# Mutating a nanobody against 2,3-dehydroadipyl-CoA hydratase

A loop tyrosine, with a lysine beside it, marks this site on 2,3-dehydroadipyl-CoA hydratase from Actinomycetota. It offers a binder both a ring to lean on and a hydroxyl for hydrogen bonding. All structures and binding effects here are computed, not measured.

Target: MALTGGDVVLDRGHDGRVAYLTLSHGKYTVVTMEMRRLVAERFAEIDKDPQVKVVVVRSDGQHFTSGGDIAGFMEVDPIDLTDLGHDVTAPARSTKPVIAAIDGYCFGVGLEMVLSCDIRLGTGRTQLALPEMNLGMIPGSGGTQRLARLIGLSRAKFHIMTATRIQARQALDWGILSGELHDDRDALYAAVDELALKMAGFSPAALRTAKEVLDRGVDGPLYTGIELERKAYSMLRATEDFAEGVKAFGEKRAAEFTGR

Starting nanobody: EVQLVESGGGLVQPGGSLRLSCAASGFPFIFYFMSWVRQAPGKGLEWVADILPLMNITYYVDSVKGRFTISRDNAKKSLYLQMNSLRAEDTAVYYCARVSLSSTDDWDIDHRGQGTLVTVSS

Structure prediction before any mutation:
């Protein structure tokens, strides 16, 4: 019988500038079908909130997640199942930069969700896997594509087709994780907050634009991506935030960005 | 009918080792979270370790980390607990349990066996 529990809790910190999206489903943090839908709902809410500058995705379980609800696969219509796979990757489509804070296991649909985030930080305990081959299935929420693009086709085939884990050190060396491996969850969360606050101080228009150009431009031919970059660059030149940035630099003060 | 039958308990000296076994039947074992829980004399039920179906992901209570190892053999439908460096506080009846996740954010034990007594004593 499919699980119907769990929550995706939205909290705000740092005067509303950072939104925290917490996967909450006990120590295992099994990602239910309802939780996948909730991810999309929370990001829709976040994207409409001009106070939110950066989003942090985390978990209150013993690890980040043990993966999805296996029993739920057979109780959801195939079309609805693929829609839930789209919903859970809402971070990729958000207008806000999204940081995933990954402590411990991050498996299956949970890994696919964090692969859709912009930045991933982790601990020495972080372990990643897409284990769907054990069920005669493939990763259905973008994992085949996002993992291959991050680590290359050969490495992605190995781990997806053998359902084997990527350990924290290798995840860092291959660029799935950024920065350093943190000693524990408290250290990880402190580093994530420091990074989030730094990014919250930048122009929201510039961050949104960088995310869009990087994501869309890299998917197409090089020169098409460069033309996208040029148009986006020209658009940013015309914003109030860029004018403020130049003015603040000349006046040797911090810029006060509004996202316009 | 779901059946869980524990074995391997006994009397052991501090610092010793025991291996508990659990034979499972009547359900598709490979797809279930499995657990060891224990009840010390005069105490409530305490969770000890879990093992999840796909990747054999394991979870331990802090007091047993590094000393106990949970494992499973899906072909034999068996669950194991290797207990090393045993201490007096490990004295308890140990139960093999099948775990069901509830819709209210907690997992729950929906079946457990009769238990096997482990006594750690000089």
């Amino acid at each position: 019988m499919a699980l119907t529990g769990g929550d995706v809790v939205l909290d705000r910190g740092h005067d509303g500038r950072v939104a925290y999206l917490t996967l909450s489903h006990g120590k295992y943090t099994v990602v239910t079908m309802e939780m996948r839908r909730l991810v999309a709902e929370r990001f829709a809410e976040i994207d409409k909130d001009p106070q939110v500058k950066v989003v942090v995705v985390r978990s209150d379980g013993q690890h980040f997640t043990s993966g999805g609800d296996i029993a739920g696969f057979m109780e959801v219509d195939p079309i609805d199942l693929t829609d839930l796979g789209h919903d859970v990757t809402a971070p990729a489509r958000s207008t806000k930069p999204v940081i995933a804070a990954i402590d411990g296991y991050c498996f299956g649909v949970g890994l696919e969700m964090v692969l859709s985030c912009d930045i991933r930080l982790g601990t020495g305990r972080t372990q990643l896997a897409l284990p769907e081959m054990n069920l005669g299935m493939i990763p259905g929420s973008g994992g085949t594509q996002r993992l291959a693009r991050l680590i290359g086709l050969s490495r992605a085939k190995f781990h997806i087709m053998t359902a084997t884990r990527i350990q924290a050190r290798q995840a860092l060396d291959w660029g799935i994780l950024s920065g350093e491996l943190h000693d524990d969850r408290d250290a990880l969360y402190a580093a994530v907050d420091e990074l989030a606050l730094k990014m919250a101080g930048f122009s929201p228009a510039a961050l949104r634009t960088a995310k869009e150009v990087l994501d869309r431009g890299v998917d197409g031919p090089l020169y098409t991506g460069i033309e996208l970059e040029r148009k986006a660059y020209s658009m940013l030149r015309a914003t109030e935030d860029f004018a403020e940035g130049v003015k603040a630099f000349g006046e040797k003060r911090a810029a006060e960005f509004t996202g316009r | 009918e779901v059946q869980l039958v524990e074995s391997g308990g006994g009397l052991v000296q501090p610092g010793g080792s025991l291996r508990l076994s659990c034979a499972a039947s009547g359900f598709p074992f490979i797809f279930y979270f499995m657990s060891w829980v224990r009840q010390a004399p005069g105490k409530g039920l305490e969770w000890v370790a879990d093992i999840l179906p796909l990747m054999n992901i394991t979870y331990y209570v802090d007091s047993v980390k590094g000393r106990f190892t949970i494992s499973r053999d899906n072909a034999k439908k068996s669950l194991y607990l290797q207990m090393n460096s045993l201490r007096a506080e490990d004295t308890a009846v140990y139960y093999c349990a099948r775990v069901s996740l509830s819709s209210t954010d907690d997992w729950d034990i929906d079946h457990r066996g009769q238990g096997t007594l482990v006594t750690v004593s000089s």

Numbering is sequential along each chain. At the start, binder F33, D50, L52, Y59 and L101 surround that tyrosine, target Y28. Each design is made from and compared with the best so far, called the working design.

## D105->S

Q: What does D105->S in CDR3 do?

A: Predicted binding is unchanged. The aspartate only grazes target G26 and serine finds no lasting partner, so little seems to be at stake. The mutation is dropped.

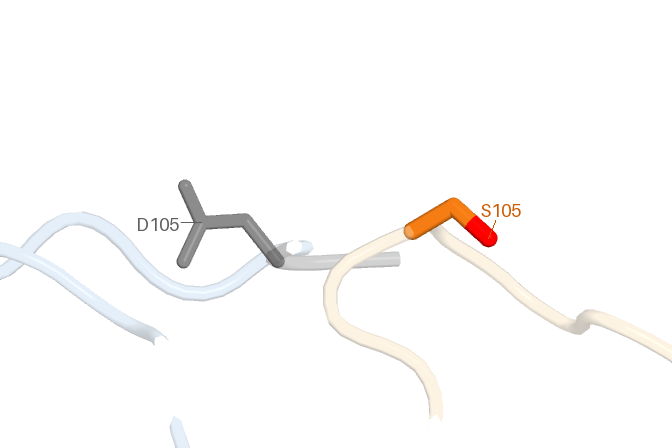
D105->S, with the old binder overlaid on the new pose, shows the old side chain gray and the new orange; target residues, blue in close-ups, are too distant to draw. The close-ups each come from a single predicted structure, whose polar contacts are dashed; a bond that most other predictions lack is treated as absent in the text.

## D50->W

Q: How does D50->W in CDR2 fare?

A: Predicted affinity falls sharply. Aspartate forms a salt bridge with target K27 and a hydrogen bond to Y28, whereas the tryptophan design cannot be placed reliably. Lost charge and added bulk are both plausible causes. D50 stays.

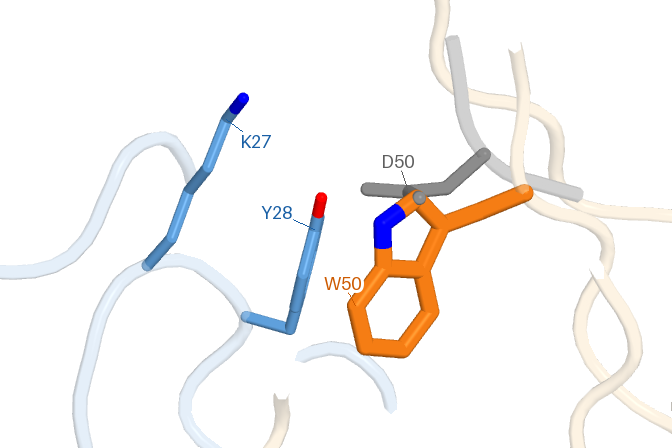
D50->W beside target K27 and Y28.

## I57->V

Q: What follows from I57->V in CDR2?

A: Predicted affinity holds level. Valine, one carbon smaller, loses target S66 but still meets the rings of Y105 and F107, which appears sufficient. The working design remains the start.

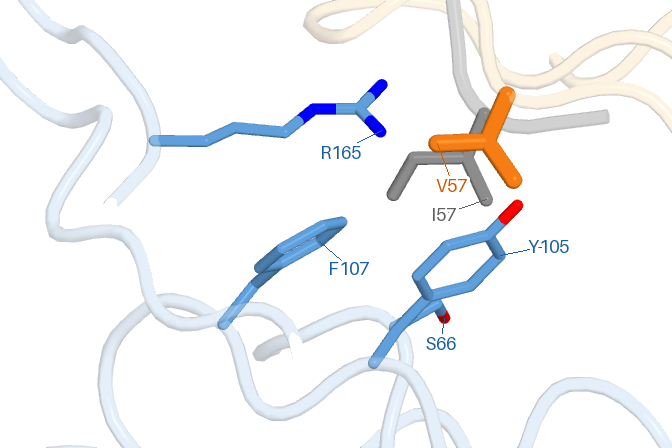
I57->V with target S66, Y105, F107 and R165.

## Y59->W and D105->N

Q: What happens with Y59->W in CDR2 plus D105->N in CDR3?

A: The pair ties in silico and is set aside. Tryptophan retains target Y28, Q62 and H63 but loses Y105, and asparagine has no stable partner. Binder I57 leaves target S66, while binder F31 gains target I70 and L135, and binder L101 gains a backbone hydrogen bond to target H25. These changes may cancel.

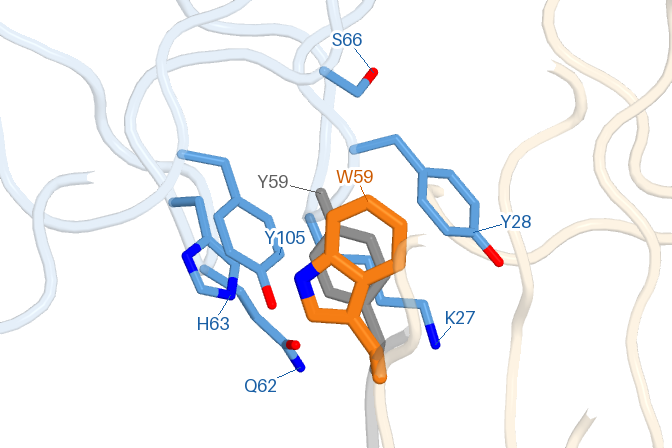
Y59->W among target K27, Y28, Q62, H63, S66 and Y105.

## L54->E and I57->T

Q: How do two polar mutations in CDR2, L54->E and I57->T, compare?

A: Predicted binding is about the same, and neither is kept. Glutamate gives up leucine's contacts with target I70, N134 and L135. Threonine holds target Y105 and F107, and binder M55 now reaches F107 too. The leucine's patch seems dispensable, though compensation is possible.

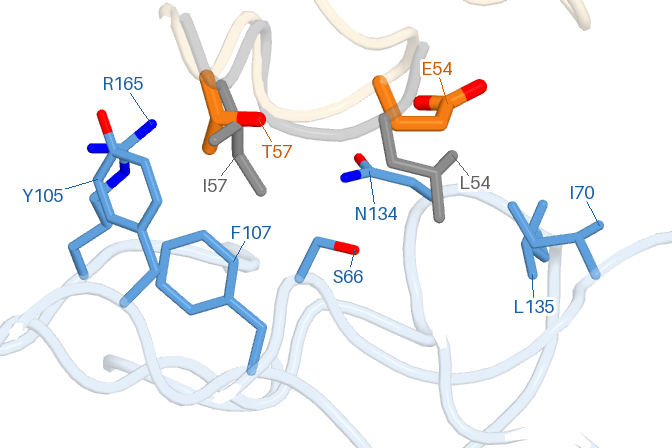
L54->E and I57->T near target I70, Y105, F107, N134 and L135.

## S103->L

Q: What is the effect of S103->L in CDR3?

A: It is expected neither to help nor to hurt. Serine skims target T4, G5 and G6, and leucine settles on nothing, perhaps because this stretch offers little hydrophobic surface. Binder F31 gains target I70, while binder W47 and W107 lose target K27. Leucine is not adopted.

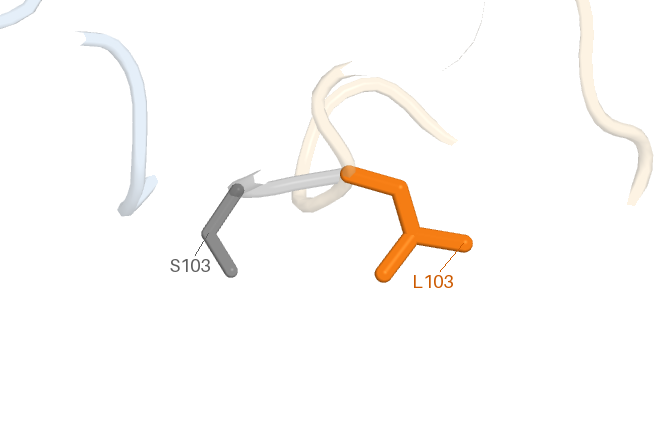
S103->L, with the old binder overlaid on the new pose and no target residue near enough to draw.

## M55->S and V99->L

Q: What comes of M55->S in CDR2 with V99->L in CDR3?

A: Predicted affinity hardly moves, so both are dropped. Serine loses methionine's packing against target P131 and R165 but preserves the backbone hydrogen bond to R165, which may matter more. Either residue at binder position 99 only brushes target Y28. Binder F33, L54 and L101 lose target V30, I70 and Y28, respectively.

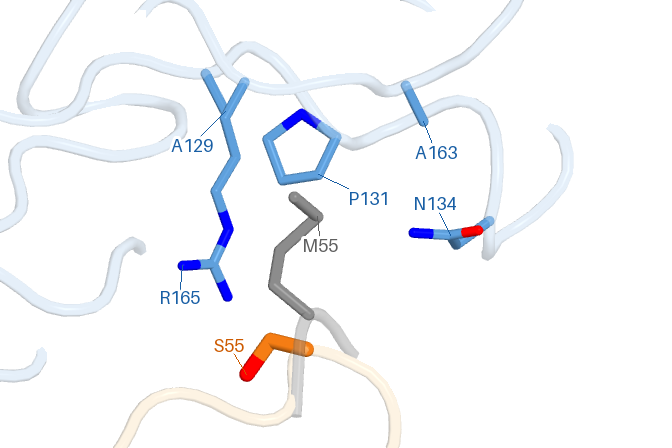
M55->S near target P131, A163 and R165.

## N56->W and W107->D

Q: How does N56->W in CDR2 perform alongside W107->D in CDR3?

A: The design is level by the score and is not kept. Where asparagine grazes target R165, tryptophan lies against F107, P131 and R165, with a backbone hydrogen bond to the last. Binder position 107 meanwhile loses target K27. A gain may offset a loss, but neither mutation is tested alone.

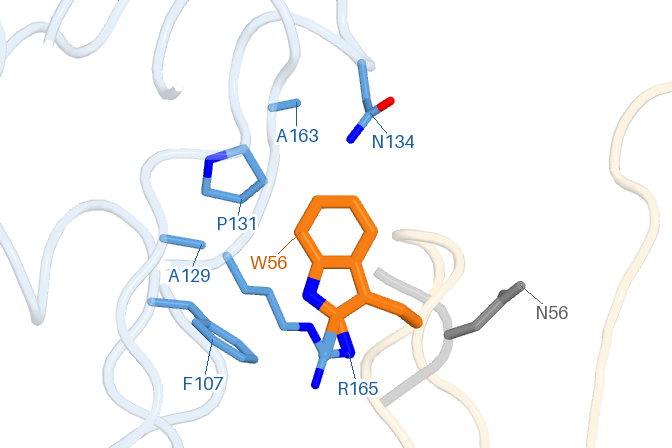
N56->W with target F107, P131 and R165.

## F33->T

Q: What does F33->T in CDR1 change?

A: Predicted binding is essentially unchanged. Phenylalanine covers target Y28 and V30, while threonine scarcely reaches Y28. Binder L101 and W107 also lose target Y28 and K27, respectively. New contacts may compensate: binder F31 and P53 with target I70, and binder M55 with target F107. The working design stands.

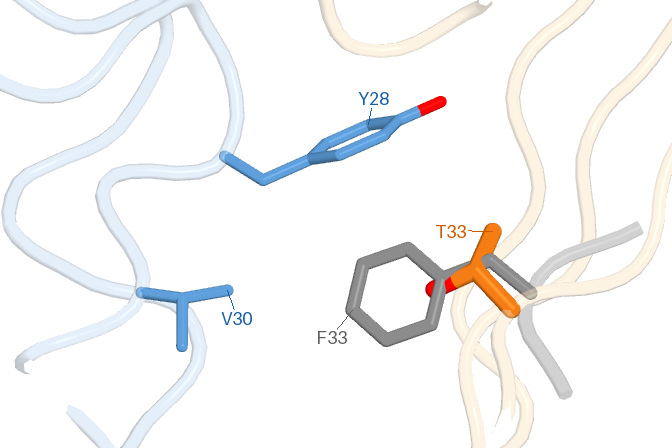
F33->T beside target Y28 and V30.

## Y59->S

Q: Where does Y59->S in CDR2 lead?

A: It draws level in silico and is dropped. Of tyrosine's target partners, Y28, Q62, H63 and Y105, serine keeps only Y28. The pose shifts, possibly absorbing the loss: binder F31 and P53 reach target I70 and binder M55 reaches target F107, although binder L101 leaves target Y28.

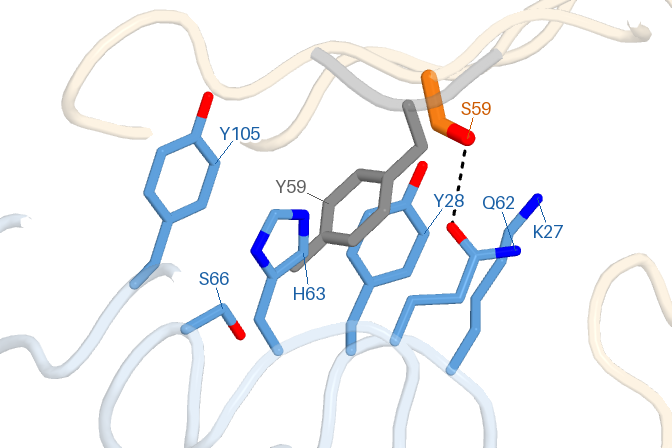
Y59->S among target Y28, Q62, H63 and Y105.

## I57->P

Q: How does I57->P in CDR2 fare?

A: Predicted binding is improved, and this becomes the working design. Proline keeps target Y105 and F107 and loses S66, while binder M55 gains target F107 and A163. Valine and threonine touch the same two rings in designs that only tie, so the benefit may come from proline restraining the backbone.

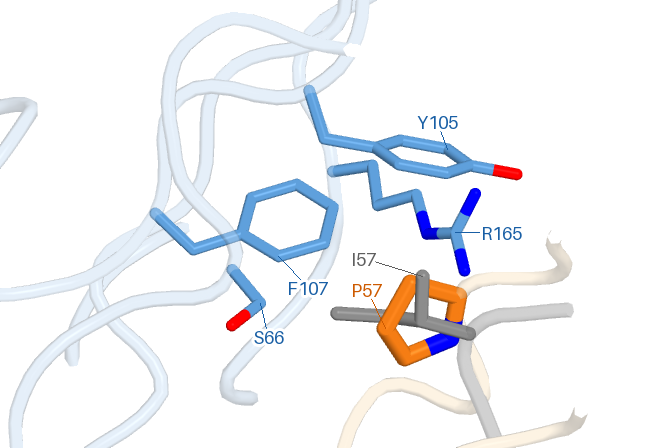
I57->P with target S66, Y105, F107 and R165.

## F33->L and S103->R

Q: What results from F33->L in CDR1 with S103->R in CDR3?

A: Predicted affinity rises, and both join the working design. Leucine rests on target Y28, as phenylalanine does. Where serine grazes target T4, arginine makes backbone hydrogen bonds with it, lies against M1 and forms a salt bridge with E75. Binder D105 gains packing on target H25, and binder W107 a hydrogen bond to target Y28, while binder M55 loses target A163. Arginine's reach and charge plausibly suit this patch, but the credit belongs to the pair.

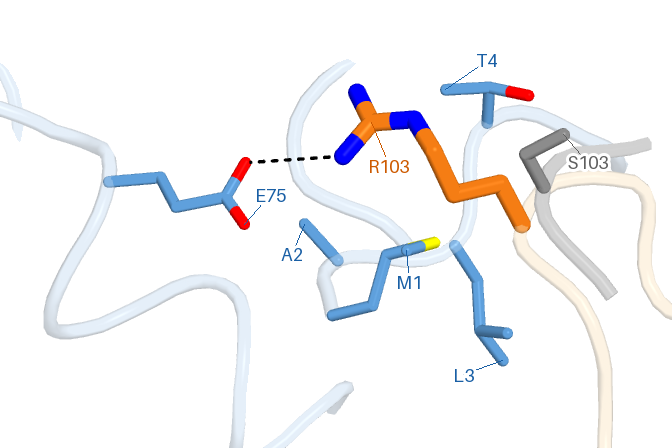
S103->R with target M1, A2, L3, T4 and E75.

## L54->I

Q: What does L54->I in CDR2 do?

A: Predicted affinity stays about the same. The side chain trades target L135 for neighbouring N134, again suggesting a tolerant position. The working design keeps leucine.

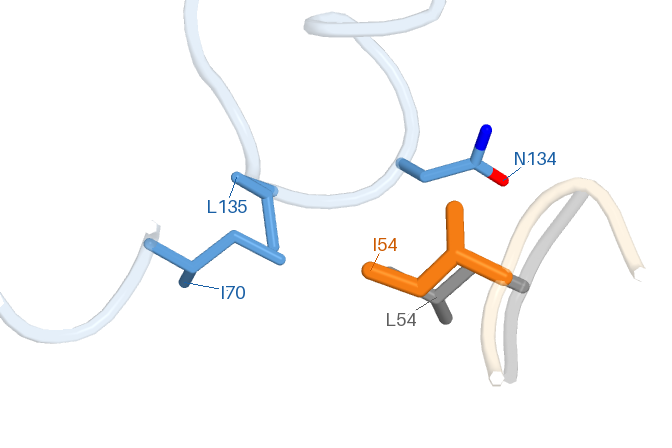
L54->I near target I70, N134 and L135.

## L52->I

Q: What follows from L52->I in CDR2?

A: It underperforms in silico, so L52 stays. Both isomers touch target Y28, but binder R103 loses its backbone hydrogen bonds with target T4, and binder D105 its hydrogen bond to target H25. The local contact does not explain this; branching nearer the backbone may nudge CDR3 out of position.

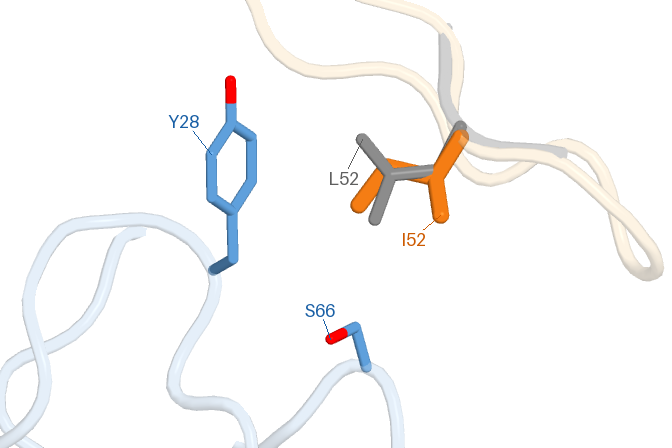
L52->I beside target Y28 and S66.

## I57->P, F33->L and S103->R together

The best design carries these three mutations. It far outperforms the start in silico, and its interface is predicted with moderate confidence.

Final nanobody: EVQLVESGGGLVQPGGSLRLSCAASGFPFIFYLMSWVRQAPGKGLEWVADILPLMNPTYYVDSVKGRFTISRDNAKKSLYLQMNSLRAEDTAVYYCARVSLSRTDDWDIDHRGQGTLVTVSS

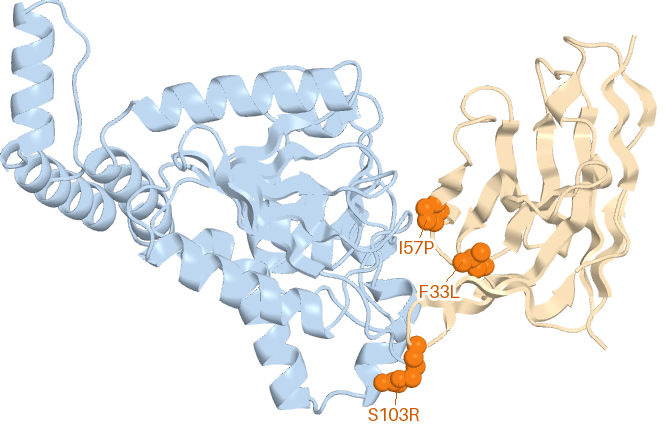
The final complex, with the target pale blue, the binder pale orange and the mutated side chains as orange spheres.

## What this target wants

The predictions favor a binder centred on target K27 and Y28, with aspartate at binder position 50 engaging both and leucines at 33 and 52 against the ring. They favor proline at 57, facing target Y105 and F107. Together with L33, they favor arginine at 103, reaching the target's N-terminus and E75.

Binder positions 54, 55 and 59 add contacts but appear tolerant, often on the evidence of paired mutations. The choices to avoid lie beside target Y28: isoleucine at 52 is expected to hurt, and bulky, uncharged tryptophan at 50 to hurt far more.